The target is a protein adenylyltransferase from Enterobacteriaceae, or possibly one domain of it.

Target sequence: MNLYLGDTPFCHFARIEEEGNALMQALEQEDYLNGLPREIFIERLSWFYGEINVLHPFRLGNGLTQRIFFEQLAIHAGYLLDWRDVDPAGWSAACQQSAMGDPAPLVAIFRKVVSEARESE

Starting minibinder: MSEEEEDEEEDELLYRFLLKLGIGSFSRKNGGKPPSPSERKRLEKEARRIVERFERRRERLRRLRRR

Computed backbone of the complex, before any changes:
């Protein structure tokens, strides 16, 4: 769903860019989640993902953009994201609960998704 | 705004975020030093390559989805 702050749809992109830039600034302040113990990394990753989901809950392309970015962020922090066993309905419900202030279901999913990049290899 | 124009703007945003991520990671591994011009170009190519893979995935998924 597009948000209009003026007469054109690209006002929607301009708002997303502003909020996206603010989230990137917050990530930079947290050193892109580097140096965190696994459980703290999972909690912070879940929080950032939940925040950007609120900004972009609406398009398949945007969902893929988020996954690509956070996969790369995780790699740089020493982790891999493995989405293979994530149930789409469960994922959607967890994201909705996070948006309503209960991050626990989303954190539980990410606990299963996150592994260390050099794990047993 | 057309679907193609929205895609281009999102892809540019993703590129900028991936580049910032790559530069930050490079500096962390190199004692806080920024990348040289050639190292920055390498990081830019890496970020662009990721975006190009994503562009192809997004177009394929749109062709599979029907109204």
């Amino acid at each position: 769903m597009n948000l209009y702050l003026g007469d054109t749809p690209f006002c929607h992109f301009a708002r997303i860019e502003e909020e996206g830039n603010a989230l990137m600034q917050a990530l930079e302040q947290e050193d892109y989640l580097n140096g965190l113990p696994r459980e703290i990394f999972i909690e912070r990753l879940s929080w950032f993902y939940g925040e950007i989901n609120v900004l972009h809950p609406f398009r398949l392309g945007n969902g893929l953009t988020q996954r690509i970015f956070f996969e790369q962020l995780a790699i740089h922090a020493g982790y891999l994201l493995d989405w293979r066993d994530v149930d789409p309905a469960g994922w959607s419900a967890a994201c909705q609960q996070s948006a309503m202030g209960d991050p626990a279901p989303l954190v539980a999913i990410f606990r299963k998704v996150v592994s260390e990049a050099r794990e047993s290899e | 705004m057309s679907e193609e124009e929205e895609d281009e703007e999102e892809d540019e945003l993703l590129y900028r975020f991936l580049l910032k991520l790559g530069i930050g990671s490079f500096s962390r591994k190199n004692g806080g030093k920024p990348p040289s011009p050639s190292e920055r170009k390498r990081l830019e190519k890496e970020a662009r390559r990721i975006v190009e893979r994503f562009e192809r995935r997004r177009e394929r998924l749109r062709r599979l989805r029907r109204r």

All structures and binding outcomes here are computed predictions, and none is measured by experiment.

Problem: What does K20R, in the binder's first helix, do to the starting design?

Solution: Predicted binding is about the same, so the starting design remains the current lead. Both side chains lie against target M24. Arginine adds a backbone hydrogen bond with target Y32, while binder R28 loses its hydrogen bond to target N34.

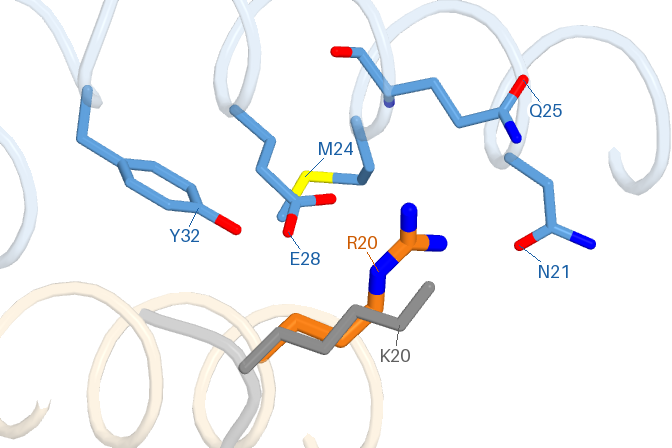
K20R near target M24, E28 and Y32, with the old side chain gray, the new one orange and target residues blue. Dashes in these pictures mark polar contacts in a single prediction; the description keeps to bonds found in a majority of the models.

Problem: How does E6R+L61R, one substitution in each binder helix, fare?

Solution: It is predicted to be tolerated, without gain, and is not kept. Position 6 trades its salt bridge with target R59 for contact with target L60. Position 61 only grazes target L64 with either side chain.

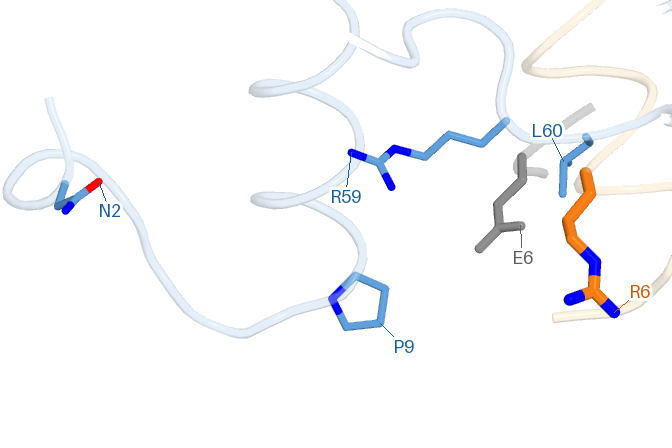
E6R near target P9, R59 and L60.

Problem: What about F17M+R57Q, again one in each helix?

Solution: The pair is predicted to bind more tightly and becomes the current lead. M17 keeps the contacts with target M24 and F69 and exchanges target G20 for F58, perhaps because a flexible chain fits this hydrophobic patch better than a ring. Q57 settles against target L64, which arginine only brushed. Either substitution could be responsible.

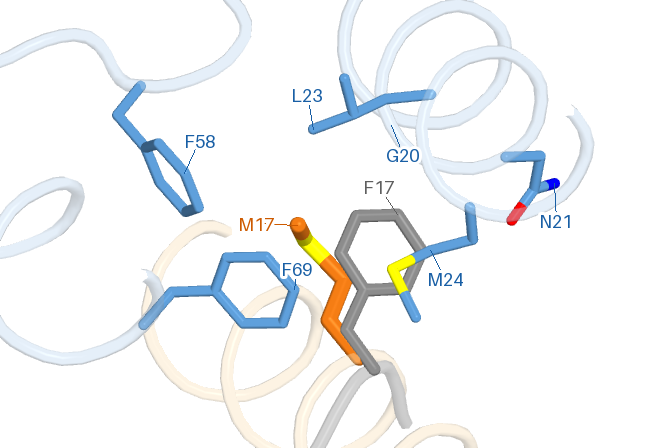
F17M among target G20, M24, F58 and F69.

Problem: What follows from L18F+K20I in the first helix?

Solution: The variant is far inferior by the score and is dropped. F18 keeps target F69 but shifts from target Q72 to T65, while I20 adds target Y32. Despite some new contacts elsewhere, binder L14 loses target F69, binder L21 loses target Y32, and binder S25 loses its hydrogen bond to target H76. The new shapes may unsettle the whole helix.

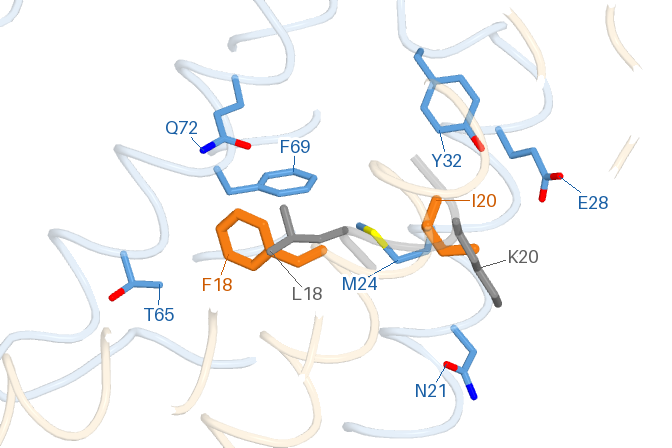
L18F+K20I near target M24, Y32, T65, F69 and Q72.

Problem: How does the binder respond to L21R+R28E+R62M, spanning both helices?

Solution: It is far less likely to bind, by the model, and the current lead stays. The variant cannot be placed reliably, so only the old contacts offer clues. L21 sat among target Y32, F69, Q72, L73 and H76, a largely hydrophobic pocket that probably resists a charge. R28 formed a salt bridge with target D31, which glutamate would be expected to repel. Removing R62 from beside the like-charged target R59 does not rescue the combination.

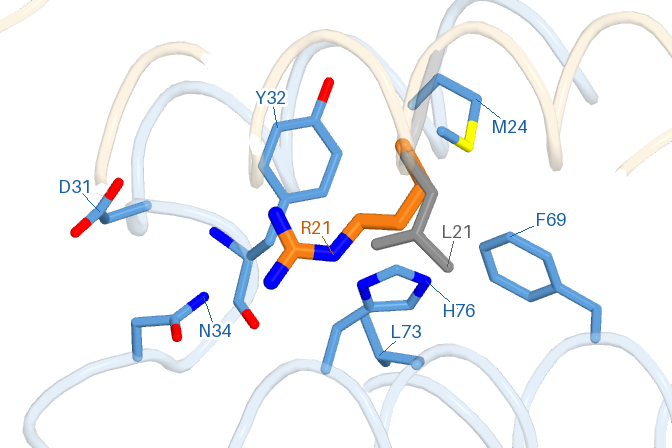
L21R, with the variant laid onto the earlier design's pose, near target Y32, F69, L73 and H76.

Problem: What happens with E6R+E10G, early in the first helix?

Solution: The pair is predicted to bind more weakly and is set aside. R6 puts a positive charge beside target R59 in place of a salt bridge, G10 gives up packing against target F58, and binder E9 loses target F13. Since E6R was tolerated alongside L61R, suspicion falls on the glycine, which can also destabilize a helix, though it is not tested alone.

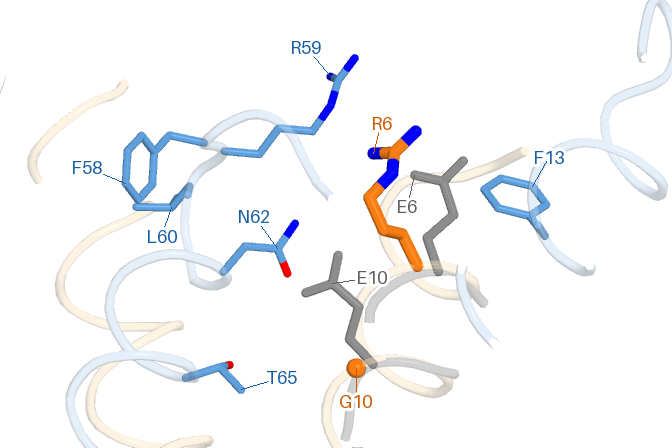
E6R+E10G near target F13, F58, R59 and T65.

Problem: What does K20R do now that M17 and Q57 are present?

Solution: The prediction hardly moves, and lysine stays. Arginine gains a hydrogen bond to target N21 and a salt bridge with target E28, but such polar contacts may do little more than replace those with water.

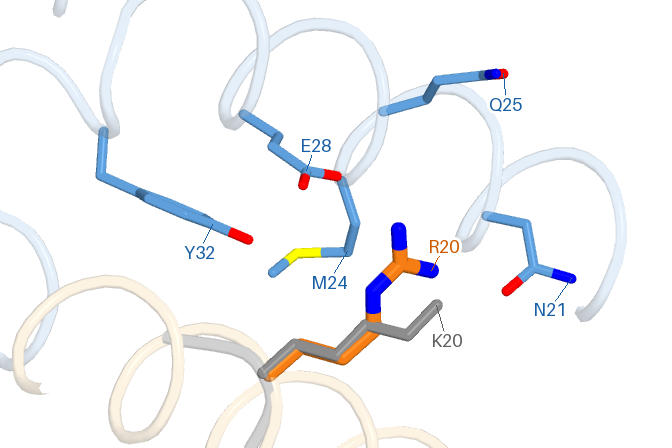
K20R near target N21, M24 and E28.

Problem: What is the effect of G22F in the first helix?

Solution: It is predicted to be advantageous and is carried forward. Glycine scarcely reached target H76, whereas phenylalanine rests against it, and binder L14 gains target I68. This lone substitution earns the credit, plausibly by covering the histidine ring and steadying the helix.

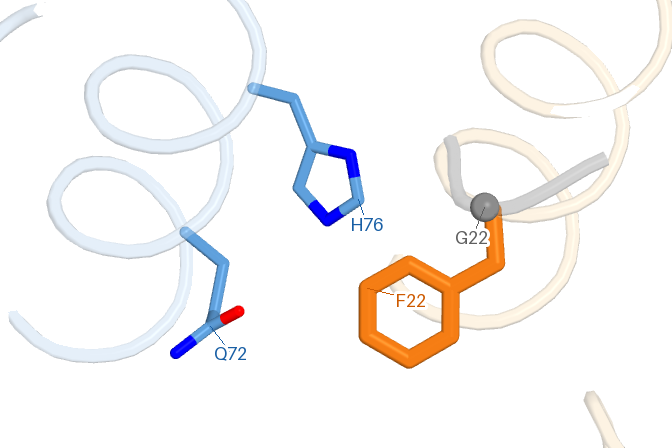
G22F beside target Q72 and H76.

Problem: And a phenylalanine earlier in that helix, E9F?

Solution: The variant is level with the current lead by the score and is not kept. Glutamate had no stable partner, while the ring meets target F13, I16 and E17. Binder L14 loses target I68, which may offset the added packing.

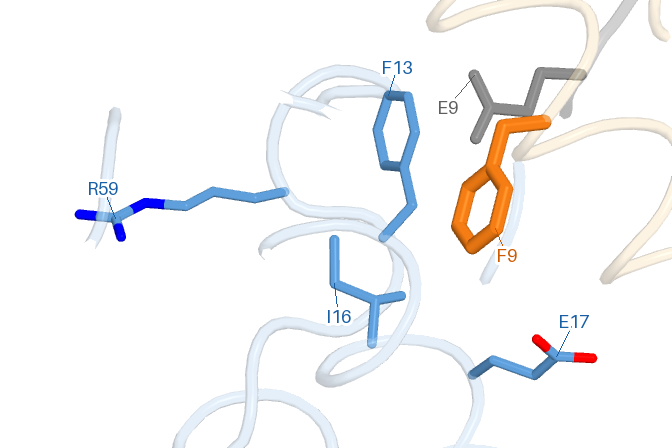
E9F near target F13, I16 and E17.

Problem: How does K20M+S25A+R28K, all in the first helix, compare?

Solution: It is predicted to be damaging and is discarded. Their packing largely survives, and K28 still forms a salt bridge with target D31. But hydrogen bonds vanish between position 20 and target Y32, position 25 and target H76, and position 28 and target D31 and N34. Binder F54 also loses target T65. The lost hydrogen bonds are a likely cause, though no substitution can be singled out.

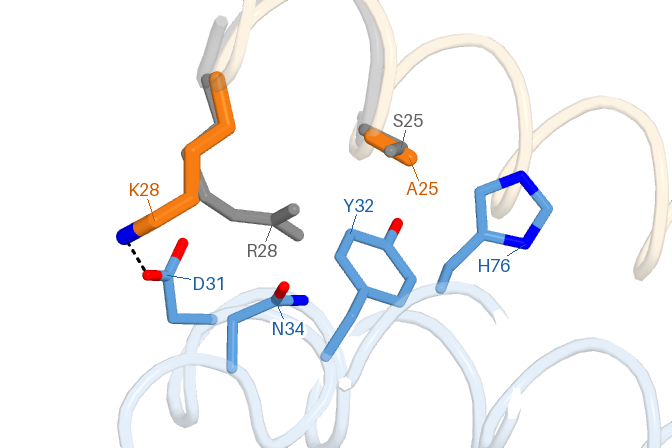
S25A+R28K near target D31, Y32, N34 and H76.

Problem: What does L21M do in the target's hydrophobic pocket?

Solution: The variant is predicted to bind far more weakly, so leucine stays. Methionine keeps target Y32, F69, Q72 and L73 but loses H76. Elsewhere, binder L14 loses target I68 and binder E6 gains target R59. Side-chain shape may matter here, although these modest changes do not fully explain so large a drop.

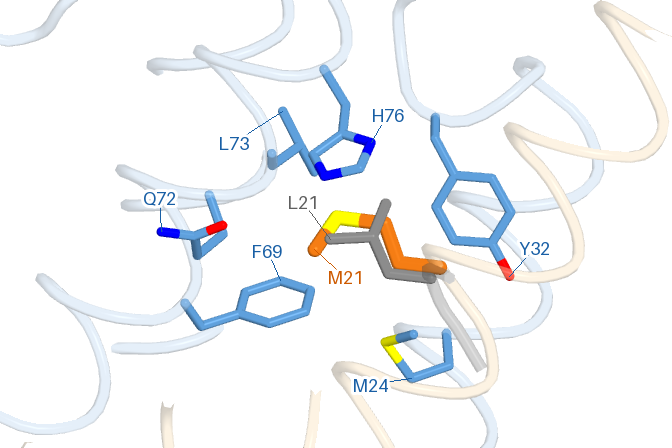
L21M among target Y32, F69, Q72, L73 and H76.

Problem: What comes of E9I in the first helix?

Solution: It is predicted to be neutral and is not adopted. Isoleucine reaches target F13 where glutamate had no lasting contact, but as with E9F, extra packing here seems insufficient by itself.

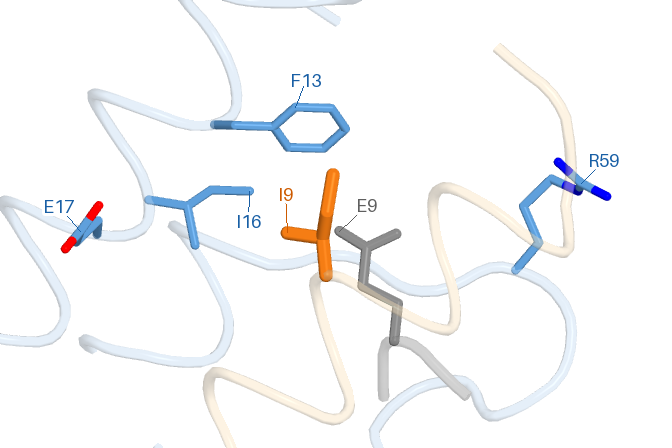
E9I near target F13, I16 and E17.

Problem: How does E9F+G24Q+F54A, spread over both helices, fare?

Solution: It is superior by the score and becomes the current lead. F9 lies against target F13, I16 and E17. Q24 hydrogen-bonds to target D31 and leans on target Y32, which glycine hardly reached. A54 surrenders most of the packing against target L64, T65 and I68, while binder Q57 gains target L64 and binder E10 bonds to the backbone of target L60. E9F alone was neutral, so the gain presumably needs at least one of its companions.

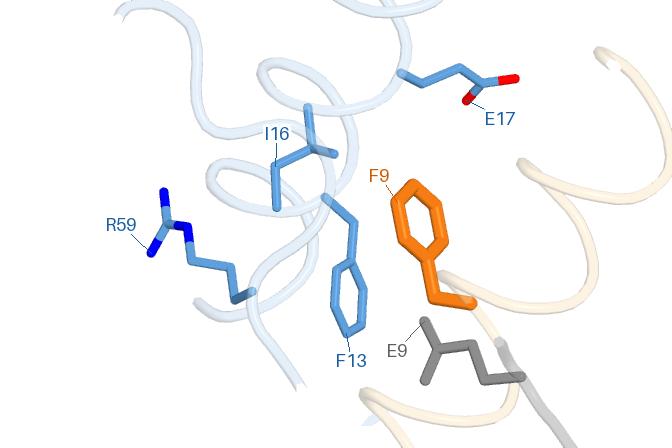
E9F beside target F13, I16, E17 and R59.

Problem: What does K20R+S38A, one in each helix, do to this lead?

Solution: Binding is about as likely as before, by the model, and neither is kept. R20 adds a hydrogen bond to target N21, while position 38 has no consistent target contact in either form.

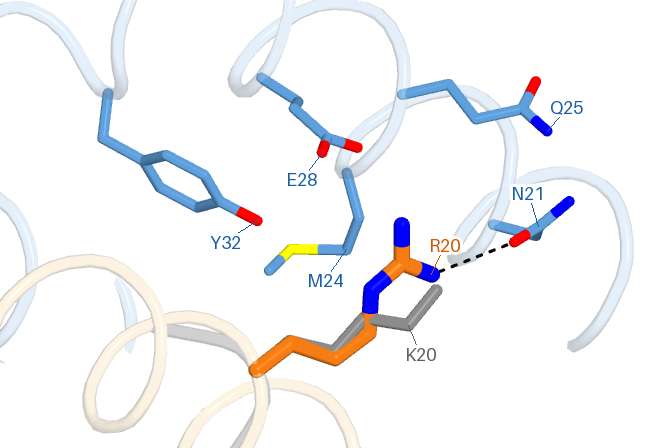
K20R near target N21, M24 and Q25.

Problem: What about K20R+K41R+R67Q, which also alters the second helix and the binder's tail?

Solution: The set is predicted to be tolerated, but the current lead stands. R20 adds polar contacts with target N21 and E28 to no evident benefit. Positions 41 and 67 have no steady hold on the target before or after.

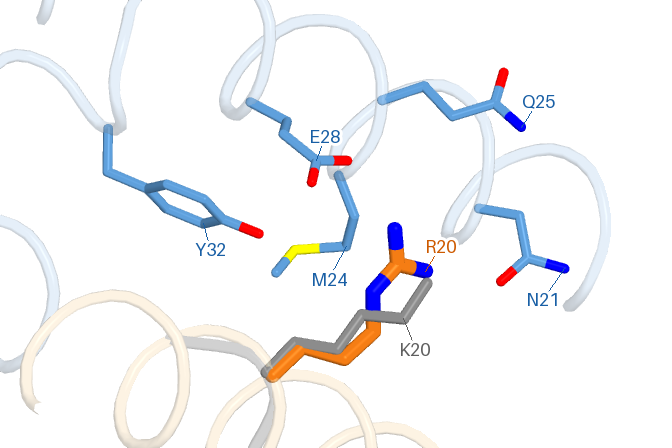
K20R beside target N21, M24 and E28.

Problem: How does K20R alone compare with this lead?

Solution: The two are about equal by the score, so lysine remains. Here arginine simply rests on target M24, as lysine does.

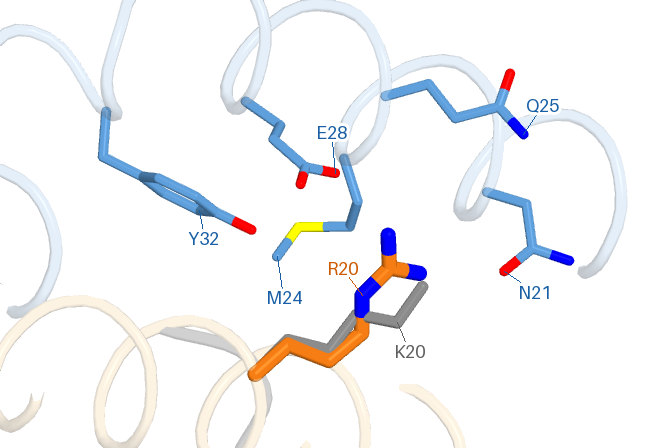
K20R near target M24, E28 and Y32.

Problem: And K20R+R67Q, in the first helix and the tail?

Solution: Predicted binding is essentially unchanged, and the pair is not retained. R20 again reaches target N21 and E28 as well as M24, while position 67 remains without a stable partner.

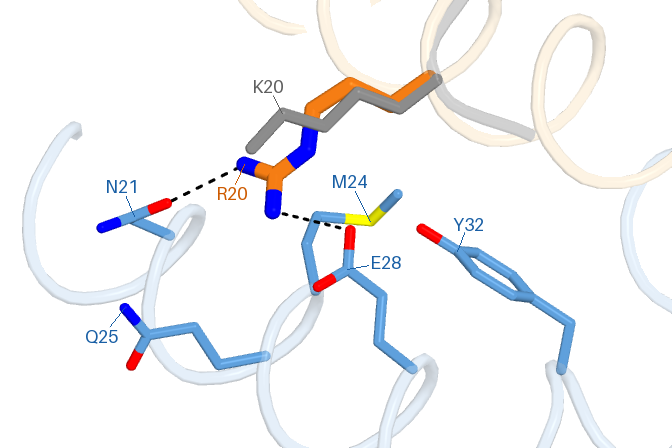
K20R alongside target N21, M24 and E28.

Problem: What results from F9M+L21V in the first helix?

Solution: The pair is predicted to be tolerated, without displacing the current lead. M9 keeps target F13 but loses I16 and E17. V21 holds target Y32, L73 and H76 and exchanges target Q72 for F69, while binder L13 gains target G20. Unlike methionine at position 21, valine is branched and preserves the H76 contact, which may explain the difference, though the surrounding designs differ too.

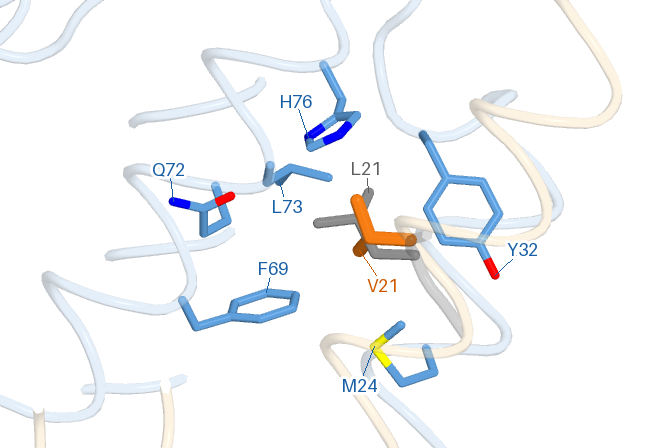
L21V among target Y32, F69, Q72, L73 and H76.

The best design overall carries E9F+F17M+G22F+G24Q+F54A+R57Q. It is far superior to the start by the score, and its interface is predicted with confidence.

Final sequence: MSEEEEDEFEDELLYRMLLKLFIQSFSRKNGGKPPSPSERKRLEKEARRIVERAERQRERLRRLRRR

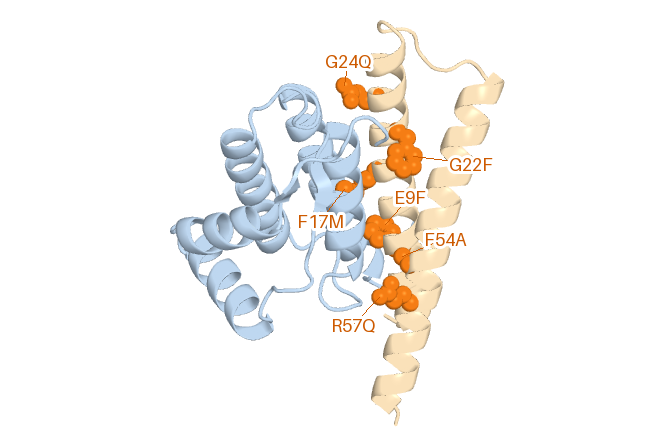
The final complex, with the target pale blue, the binder pale orange and side chains that differ from the start as orange spheres.

What, then, does this target want? The predictions favor a first helix with a hydrophobic face, where binder L13, L14, M17, L18 and L21 cover target M24, F58, T65, F69 and L73. Position 21 appears to need a branched aliphatic side chain, leucine or perhaps valine. Phenylalanine at 22, against target H76, is the only substitution predicted to help on its own.

Around that core, the predictions favor hydrogen-bonding side chains: binder E10 at the backbone of target R59 and L60, binder Q24 and R28 at target D31 and its loop, and binder S25 at target H76. Binder position 9 accepts varied residues, position 20 takes lysine or arginine equally, and the best design manages without a ring at 54.

The predictions argue against methionine at 21. Less certainly, because they were tried only in combinations, they also disfavor a charge at 21, an acid at 28, a ring at 18, glycine at 10, and stripping the hydrogen bonds from binder positions 25 and 28.